Scientist: The target is the bacterial large ribosomal subunit protein uL24: MHVKKGDKVKVISGKDKGKSGVITHAFPKDNKVVIDGVAMAKRHLKGSAGKVGRIVERPRPIDASNVQKIEK

The starting binder is a nanobody: QVQLVESGGGLVQSGDSLRLSCTASGRSISDYAMGWYRQAPGKRRELVADIWTLGTAYYADSVKGRFTISRDNTKDTVYLQMNSLKPEDTAVYYCNAEDVLTFDSYWGKGTQVTVSS

Predicted starting complex, target first:
């Protein structure tokens, strides 16, 4: 995988094209990365049988092919 | 797969403090969102606090200002500092880990907290 945790990257394709951020998690085996502020989605934190919980926004993993490392 | 073990529960009086610990084994918690849930007898399990991999925390309204969740990824441990305890806080407290890649969820066996008036 051409990027790693800690790399500053730009999203070059997909829904978030044009956004940039730092890779917070890298999963080379799955060709996935998590980028702070990119691919934000609502996540339901369940407390019980689908009733009590909380909605938060968290970055979803995206395919590493959608990002390019930012260099000078 | 991650295994979670809670500790620090007990019997205390109203107004006391307790600190719960949850230690993970099998995998590092750095790739997991961590949380504390509780279940009182005859009630549904409810979210108490949740903490993102980088430390952003969320709290149930009933515990805001009294409880603090924290994580130490180097020890694979998440904590719940519970201050100003009330009888209403009496429950079994469960640690939860959610994988940030797969969203698979793992639960501990729980630790009992009992707050007498």
């Amino acid at each position: 995988m051409h990027v790693k945790k800690g790399d500053k990257v730009k999203v070059i394709s997909g829904k978030d094209k044009g956004k940039s951020g730092v890779i917070t998690h890298a999963f080379p085996k799955d060709n996935k990365v998590v980028i702070d502020g990119v691919a934000m989605a609502k996540r339901h934190l369940k407390g019980s049988a689908g009733k009590v919980g909380r909605i938060v926004e968290r970055p979803r993993p995206i395919d590493a092919s959608n990002v390019q490392k930012i260099e000078k | 797969q991650v295994q979670l073990v809670e500790s620090g529960g007990g019997l205390v009086q109203s107004g006391d403090s307790l600190r719960l610990s949850c230690t993970a084994s099998g995998r590092s918690i750095s790739d997991y969102a961590m949380g504390w849930y509780r279940q009182a007898p005859g009630k549904r399990r409810e979210l108490v606090a949740d903490i993102w991999t980088l430390g952003t925390a969320y709290y149930a309204d009933s515990v805001k200002g009294r409880f603090t969740i924290s994580r130490d990824n180097t020890k694979d441990t998440v904590y719940l500092q519970m201050n100003s305890l009330k009888p209403e806080d009496t429950a079994v407290y469960y640690c939860n880990a959610e994988d940030v890649l797969t969203f698979d969820s793992y639960w501990g066996k729980g630790t009992q907290v009992t707050v007498s008036s």

How does it sit on the target?

Colleague: All structures and binding effects here are computed from modelled interfaces, not measured. Numbering is sequential along each chain, with no antibody scheme.

The binder's CDR1 lies by target His25 and Phe27. In CDR2, Asp50 forms a salt bridge with target Arg58, while Trp52 rests against target Arg58 and Pro59. In CDR3, Glu98 pairs with target Arg43, Phe103 lies against that same arginine, and Val100 and Leu101 meet target Phe27.

Scientist: What does Ser30Gly + Leu54Asn do in the binder?

Colleague: Predicted binding is about the same. Glycine keeps the CDR1 hydrogen bond to target His25, which uses the binder's backbone. In CDR2, Asn54 gives up leucine's packing against target Thr24 and only grazes target Asp36, while binder Thr53 loses its hydrogen bond to His25. These losses seem to cost little. The starting design remains the running best.

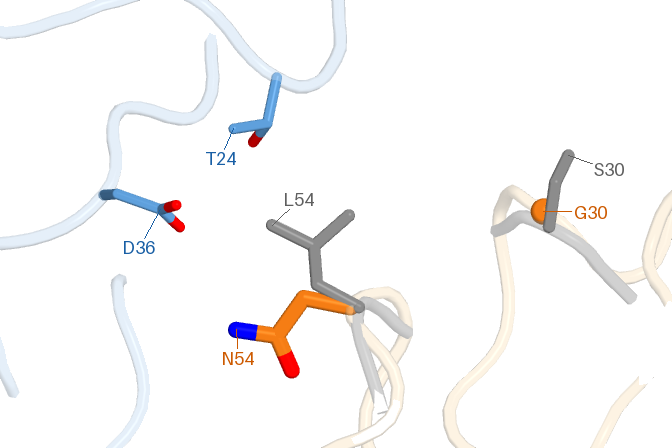
Ser30Gly + Leu54Asn near target Thr24 and Asp36, with old side chains gray, new ones orange and target residues blue. Each close-up shows one of several predicted models, with close polar atoms joined by dashes; only those that persist from model to model count as bonds in the text.

Scientist: And Asp31Asn?

Colleague: No real change is predicted, so it is not kept. Either side chain at this CDR1 position rests on target Phe27, suggesting that the contact needs no charge. Binder Leu47 also picks up a contact with target Arg54.

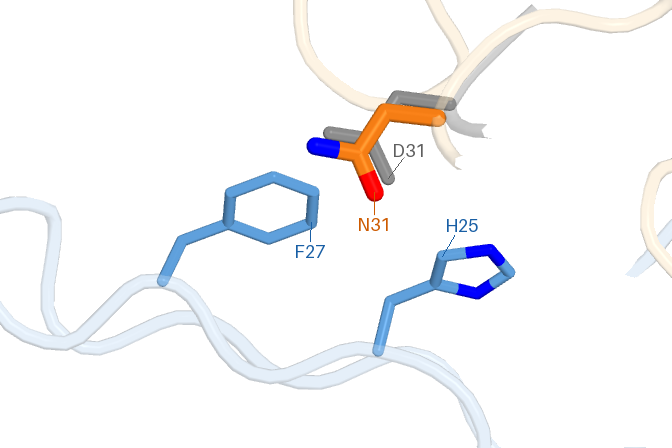
Asp31Asn beside target His25 and Phe27.

Scientist: What about Asp50Tyr + Tyr59Phe in CDR2?

Colleague: That is a large predicted loss. Asp50 had touched target Leu45 and paired with target Arg58, whereas Tyr59 hardly reached target Arg54. The variant cannot be placed reliably. Replacing a salt bridge with a bulky neutral ring is a plausible cause, but neither substitution is isolated.

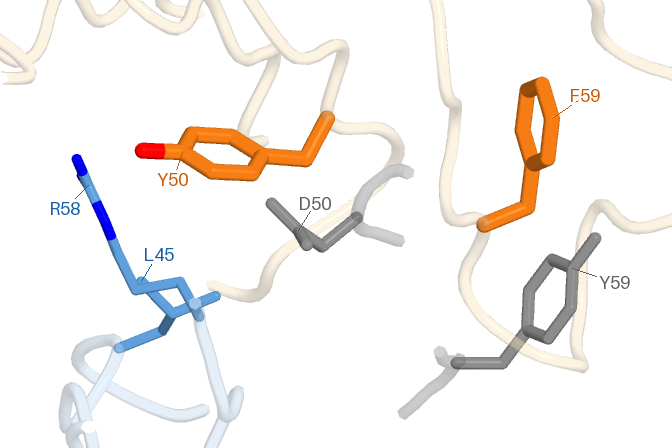
Asp50Tyr + Tyr59Phe with target Leu45 and Arg58.

Scientist: How does Ala57Thr + Glu98Gln fare?

Colleague: Predicted binding is much weaker. Ala57 in CDR2 had no consistent target contact, while Glu98 had its salt bridge to target Arg43. Glutamine is similar in size but neutral, so the missing charge may matter, although there is no dependable model of this complex to check.

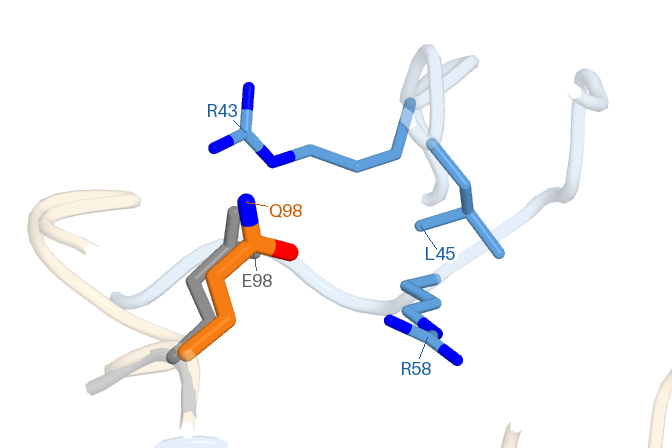
Glu98Gln laid onto the earlier design's pose, near target Arg43, Leu45 and Arg58.

Scientist: What happens with Val100Ile?

Colleague: It gives a predicted gain and becomes the running best. Like valine, isoleucine in this CDR3 position sits against target His25 and Phe27. Since the partners are unchanged, its extra carbon probably fills the space beside those rings more fully.

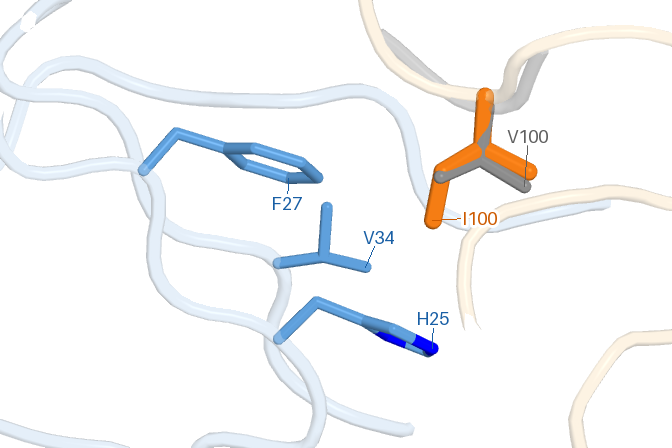
Val100Ile with target His25, Phe27 and Val34.

Scientist: On that background, what about Asp31Tyr + Leu101Gln?

Colleague: Predicted binding is weaker. Tyr31 keeps the contact with target Phe27. Leu101 had nestled among target Phe27, Asp30, Lys32 and Pro61, whereas glutamine packs only against Phe27 and hydrogen-bonds to Asp30. That bond may not repay the lost nonpolar packing, though Tyr31 could contribute too.

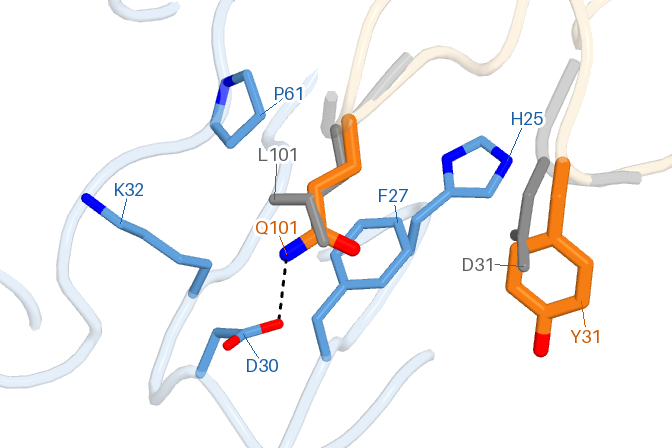
Asp31Tyr + Leu101Gln among target Phe27, Asp30, Lys32 and Pro61.

Scientist: And Trp52Phe + Phe103Tyr?

Colleague: The prediction is essentially level, so the running best stands. The smaller ring at binder position 52 still covers target Arg58 and Pro59, and Tyr103 meets target Arg43 as phenylalanine did. Aromatic faces can lie against arginine's flat charged group, which may be why the pair is tolerated.

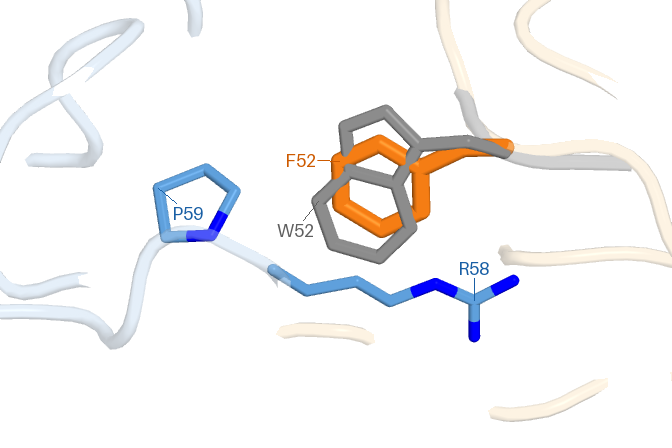
Trp52Phe with target Arg58 and Pro59.

Scientist: What comes of Tyr58Arg + Phe103Leu?

Colleague: A large predicted loss, with no trustworthy pose. Tyr58 in CDR2 had lain against target Arg54 and Val56, and Phe103 against target Arg43. A new arginine beside Arg54 could be repelled, but this design cannot separate that from the change in CDR3.

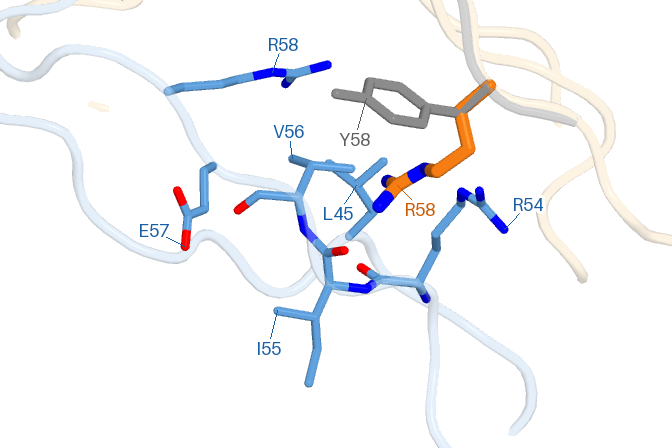
Tyr58Arg laid onto the earlier design's pose, near target Arg54, Val56 and Arg58.

Scientist: How about Tyr59Trp + Phe103Trp?

Colleague: This pair weakens predicted binding. Binder position 59 still only brushes target Arg54. Trp103 keeps target Arg43 and reaches target Arg60, and binder Glu98 adds a salt bridge to target Arg58. These added contacts do not explain the loss.

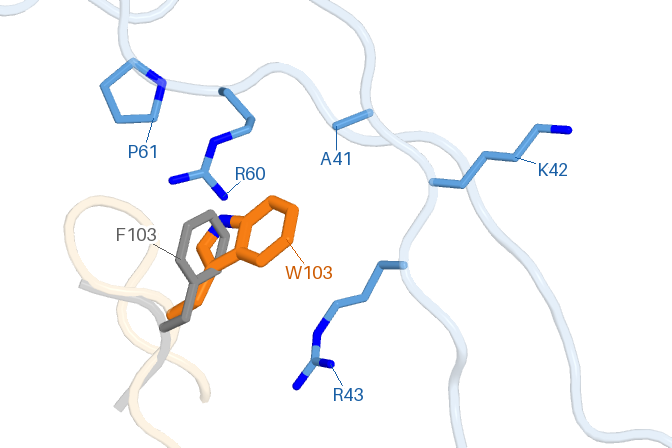
Phe103Trp near target Arg43, Arg60 and Pro61.

Scientist: What does Ile51Arg + Phe103Tyr give?

Colleague: Far weaker predicted binding, and the binder's placement becomes uncertain. Ile51 in CDR2 had only skimmed target Arg58. Because Tyr103 was tolerated alongside Phe52, suspicion falls on Arg51, which might disturb the loop or bring unfavorable charge toward the target's arginines.

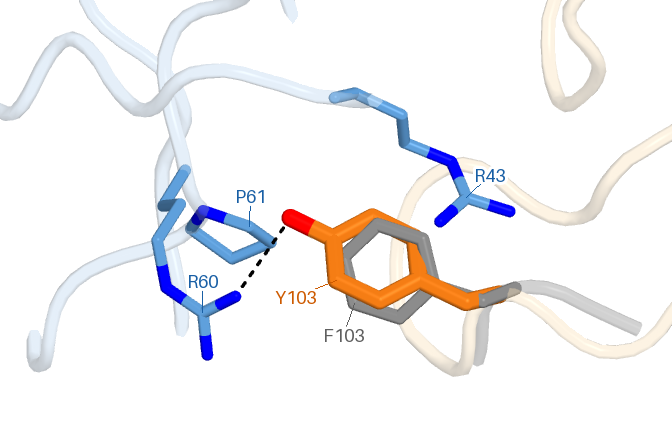
Phe103Tyr with target Arg43, Arg60 and Pro61.

Scientist: And Ile100Val + Phe103Asp?

Colleague: The result is a predicted loss. Val100 loses isoleucine's packing against target His25 and Phe27, leaving only glancing contacts. Asp103 trades packing against target Arg43 for a salt bridge to target Arg60, and binder Tyr59 gains a backbone hydrogen bond to target Arg54. The new polar contacts apparently do not make up for the packing.

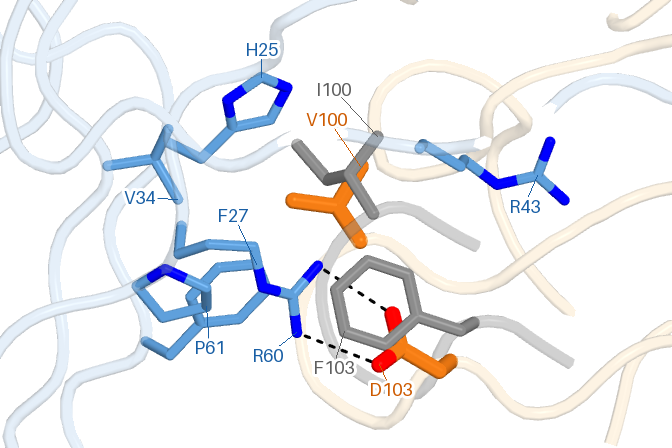
Ile100Val + Phe103Asp with target His25, Phe27, Arg43 and Arg60.

Scientist: What about Tyr58His alone?

Colleague: Predicted binding hardly moves, and the substitution is not carried forward. Histidine lies against target Arg54 and Val56 just as tyrosine did, so a smaller flat ring seems sufficient here.

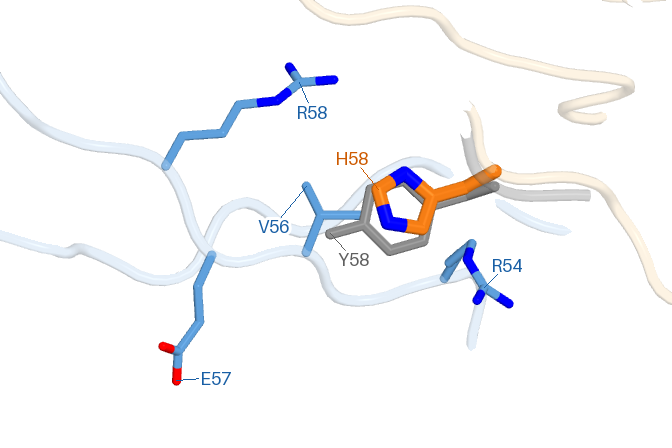
Tyr58His beside target Arg54 and Val56.

Scientist: How does Ile51Val + Leu101Ile do?

Colleague: It brings a large predicted loss. Ile51 was marginal to the interface, while Leu101 occupied the patch around target Phe27 and Pro61. Isoleucine branches closer to the backbone and may fit there poorly. With two substitutions and no reliable pose, that remains an inference.

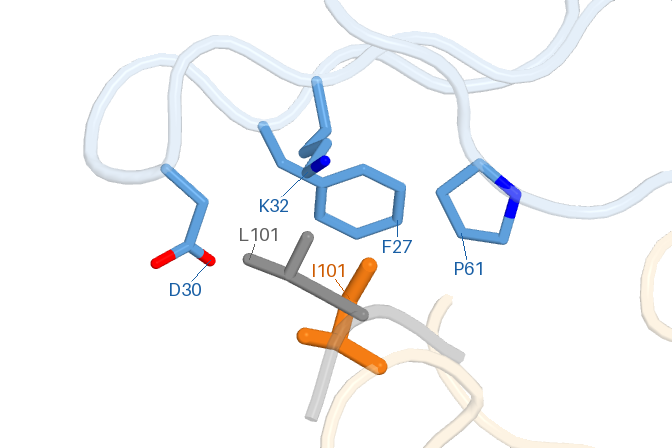
Leu101Ile with target Phe27, Asp30, Lys32 and Pro61.

Scientist: What about Tyr58Trp + Asp99Tyr?

Colleague: Predicted binding is stronger, and both join Ile100 in the running best. Trp58 rests on target Arg54 but gives up target Val56. In CDR3, Asp99 had no stable partner, whereas Tyr99 reaches target Phe27. Binder Asp50 also gains a salt bridge to Arg54. A broader ring against arginine and a new aromatic contact could each help, but their shares are unknown.

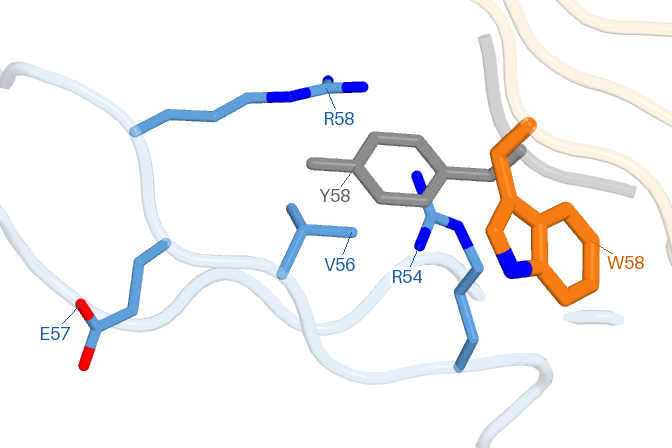
Tyr58Trp near target Arg54, Val56 and Arg58.

Scientist: And Leu54Ile + Leu101Ile?

Colleague: Predicted binding falls sharply, with no well-defined complex. The two leucines had packed against target Thr24 and the target's Phe27 patch, respectively. Both designs containing Ile101 show large losses, which points toward a need for leucine's shape, though each carries another substitution.

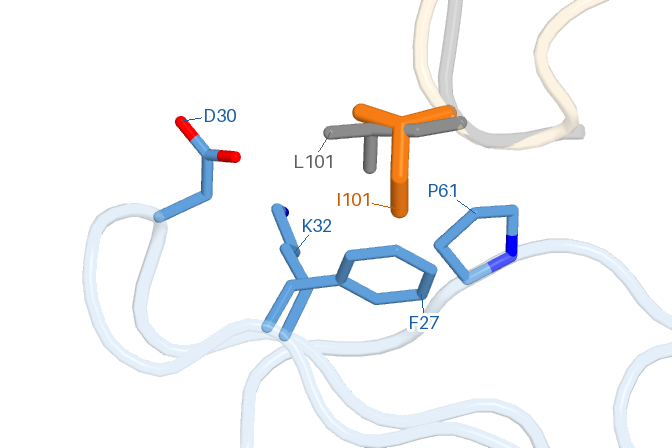
Leu101Ile amid target Phe27, Asp30, Lys32 and Pro61.

Scientist: What does Phe103Leu + Ser105Asn do in CDR3?

Colleague: It yields a predicted gain, and both are carried forward. Leu103 touches target Arg60 as well as Arg43, and Asn105 grazes Arg43 where serine had no regular contact. Binder Ile100 gains a backbone hydrogen bond to Arg60, so the loop may settle more snugly, though neither substitution can take sole credit. This also suggests that Leu103 alone did not cause the earlier loss with Tyr58Arg.

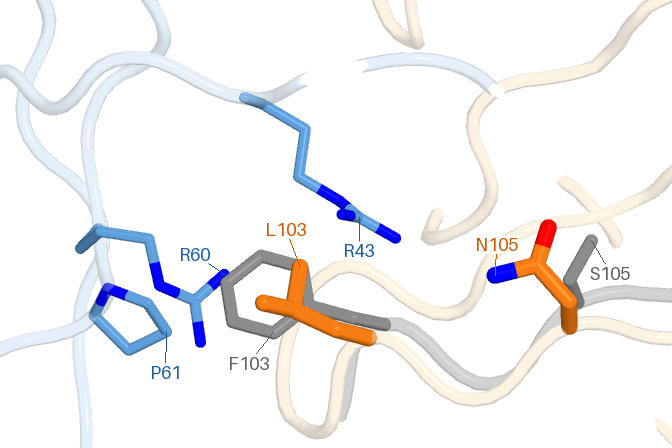
Phe103Leu + Ser105Asn with target Arg43, Arg60 and Pro61.

Scientist: How about Trp58Asn + Ile100Val?

Colleague: The predicted loss is large. Asn58 touches target Val56 in place of Arg54, while Val100 still meets target His25 and Phe27. The salt bridges from binder Asp50 to target Arg54 and from binder Glu98 to target Arg58 disappear. Binder Leu103 leaves target Arg43, and binder Lys64 comes near the likewise positive Arg54. Shrinking both side chains seems to unsettle the wider interface.

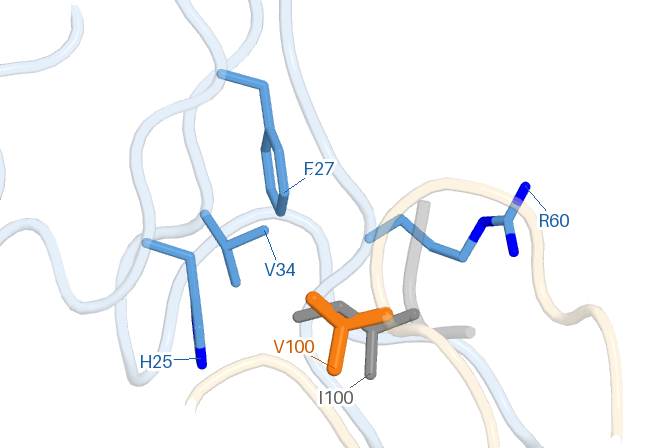
Ile100Val with target His25, Phe27, Val34 and Arg60.

Scientist: And Leu103Trp?

Colleague: Predicted binding is weaker, so leucine stays. Tryptophan still contacts target Arg43 and Arg60, and the binder's framework Arg45 gains a hydrogen bond to the backbone of target Gly47. However, binder Ile100 loses its backbone hydrogen bond to Arg60. The bulky ring may shift CDR3.

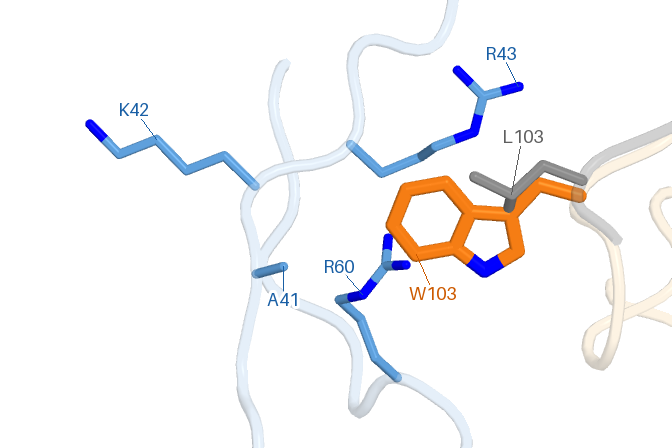
Leu103Trp near target Arg43 and Arg60.

Scientist: Which design is best overall?

Colleague: The one carrying Tyr58Trp + Asp99Tyr + Val100Ile + Phe103Leu + Ser105Asn. Its predicted binding is much stronger than the starting design's, and its interface is modelled with confidence.

Its sequence is: QVQLVESGGGLVQSGDSLRLSCTASGRSISDYAMGWYRQAPGKRRELVADIWTLGTAWYADSVKGRFTISRDNTKDTVYLQMNSLKPEDTAVYYCNAEYILTLDNYWGKGTQVTVSS

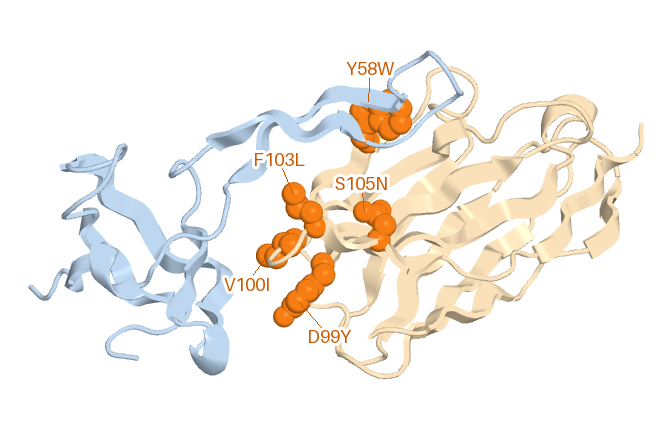
The whole final complex, with the target pale blue, the binder pale orange and side chains that differ from the start as orange spheres.

Scientist: So what does this target want from a binder?

Colleague: The predictions favor close nonpolar packing around target His25 and Phe27. Binder Ile100 is the only substitution to give a gain by itself. Leucine appears preferred at binder position 101, and Tyr99 adds a ring against Phe27 as part of a favorable pair.

They also favor meeting the target's arginines with both acids and packing. Binder Asp50 pairs with target Arg54 and Arg58, and binder Glu98 with target Arg43 and Arg58. Aromatic rings suit binder positions 52 and 58. At 103, leucine does better than tryptophan, perhaps by letting the CDR3 backbone reach target Arg60.

In the binder, the predictions argue against Trp103 and, less certainly because the substitutions came in pairs, against removing the acids at 50 and 98, placing arginine at 51 or 58, losing the ring at 58, or replacing Leu101 with glutamine or isoleucine.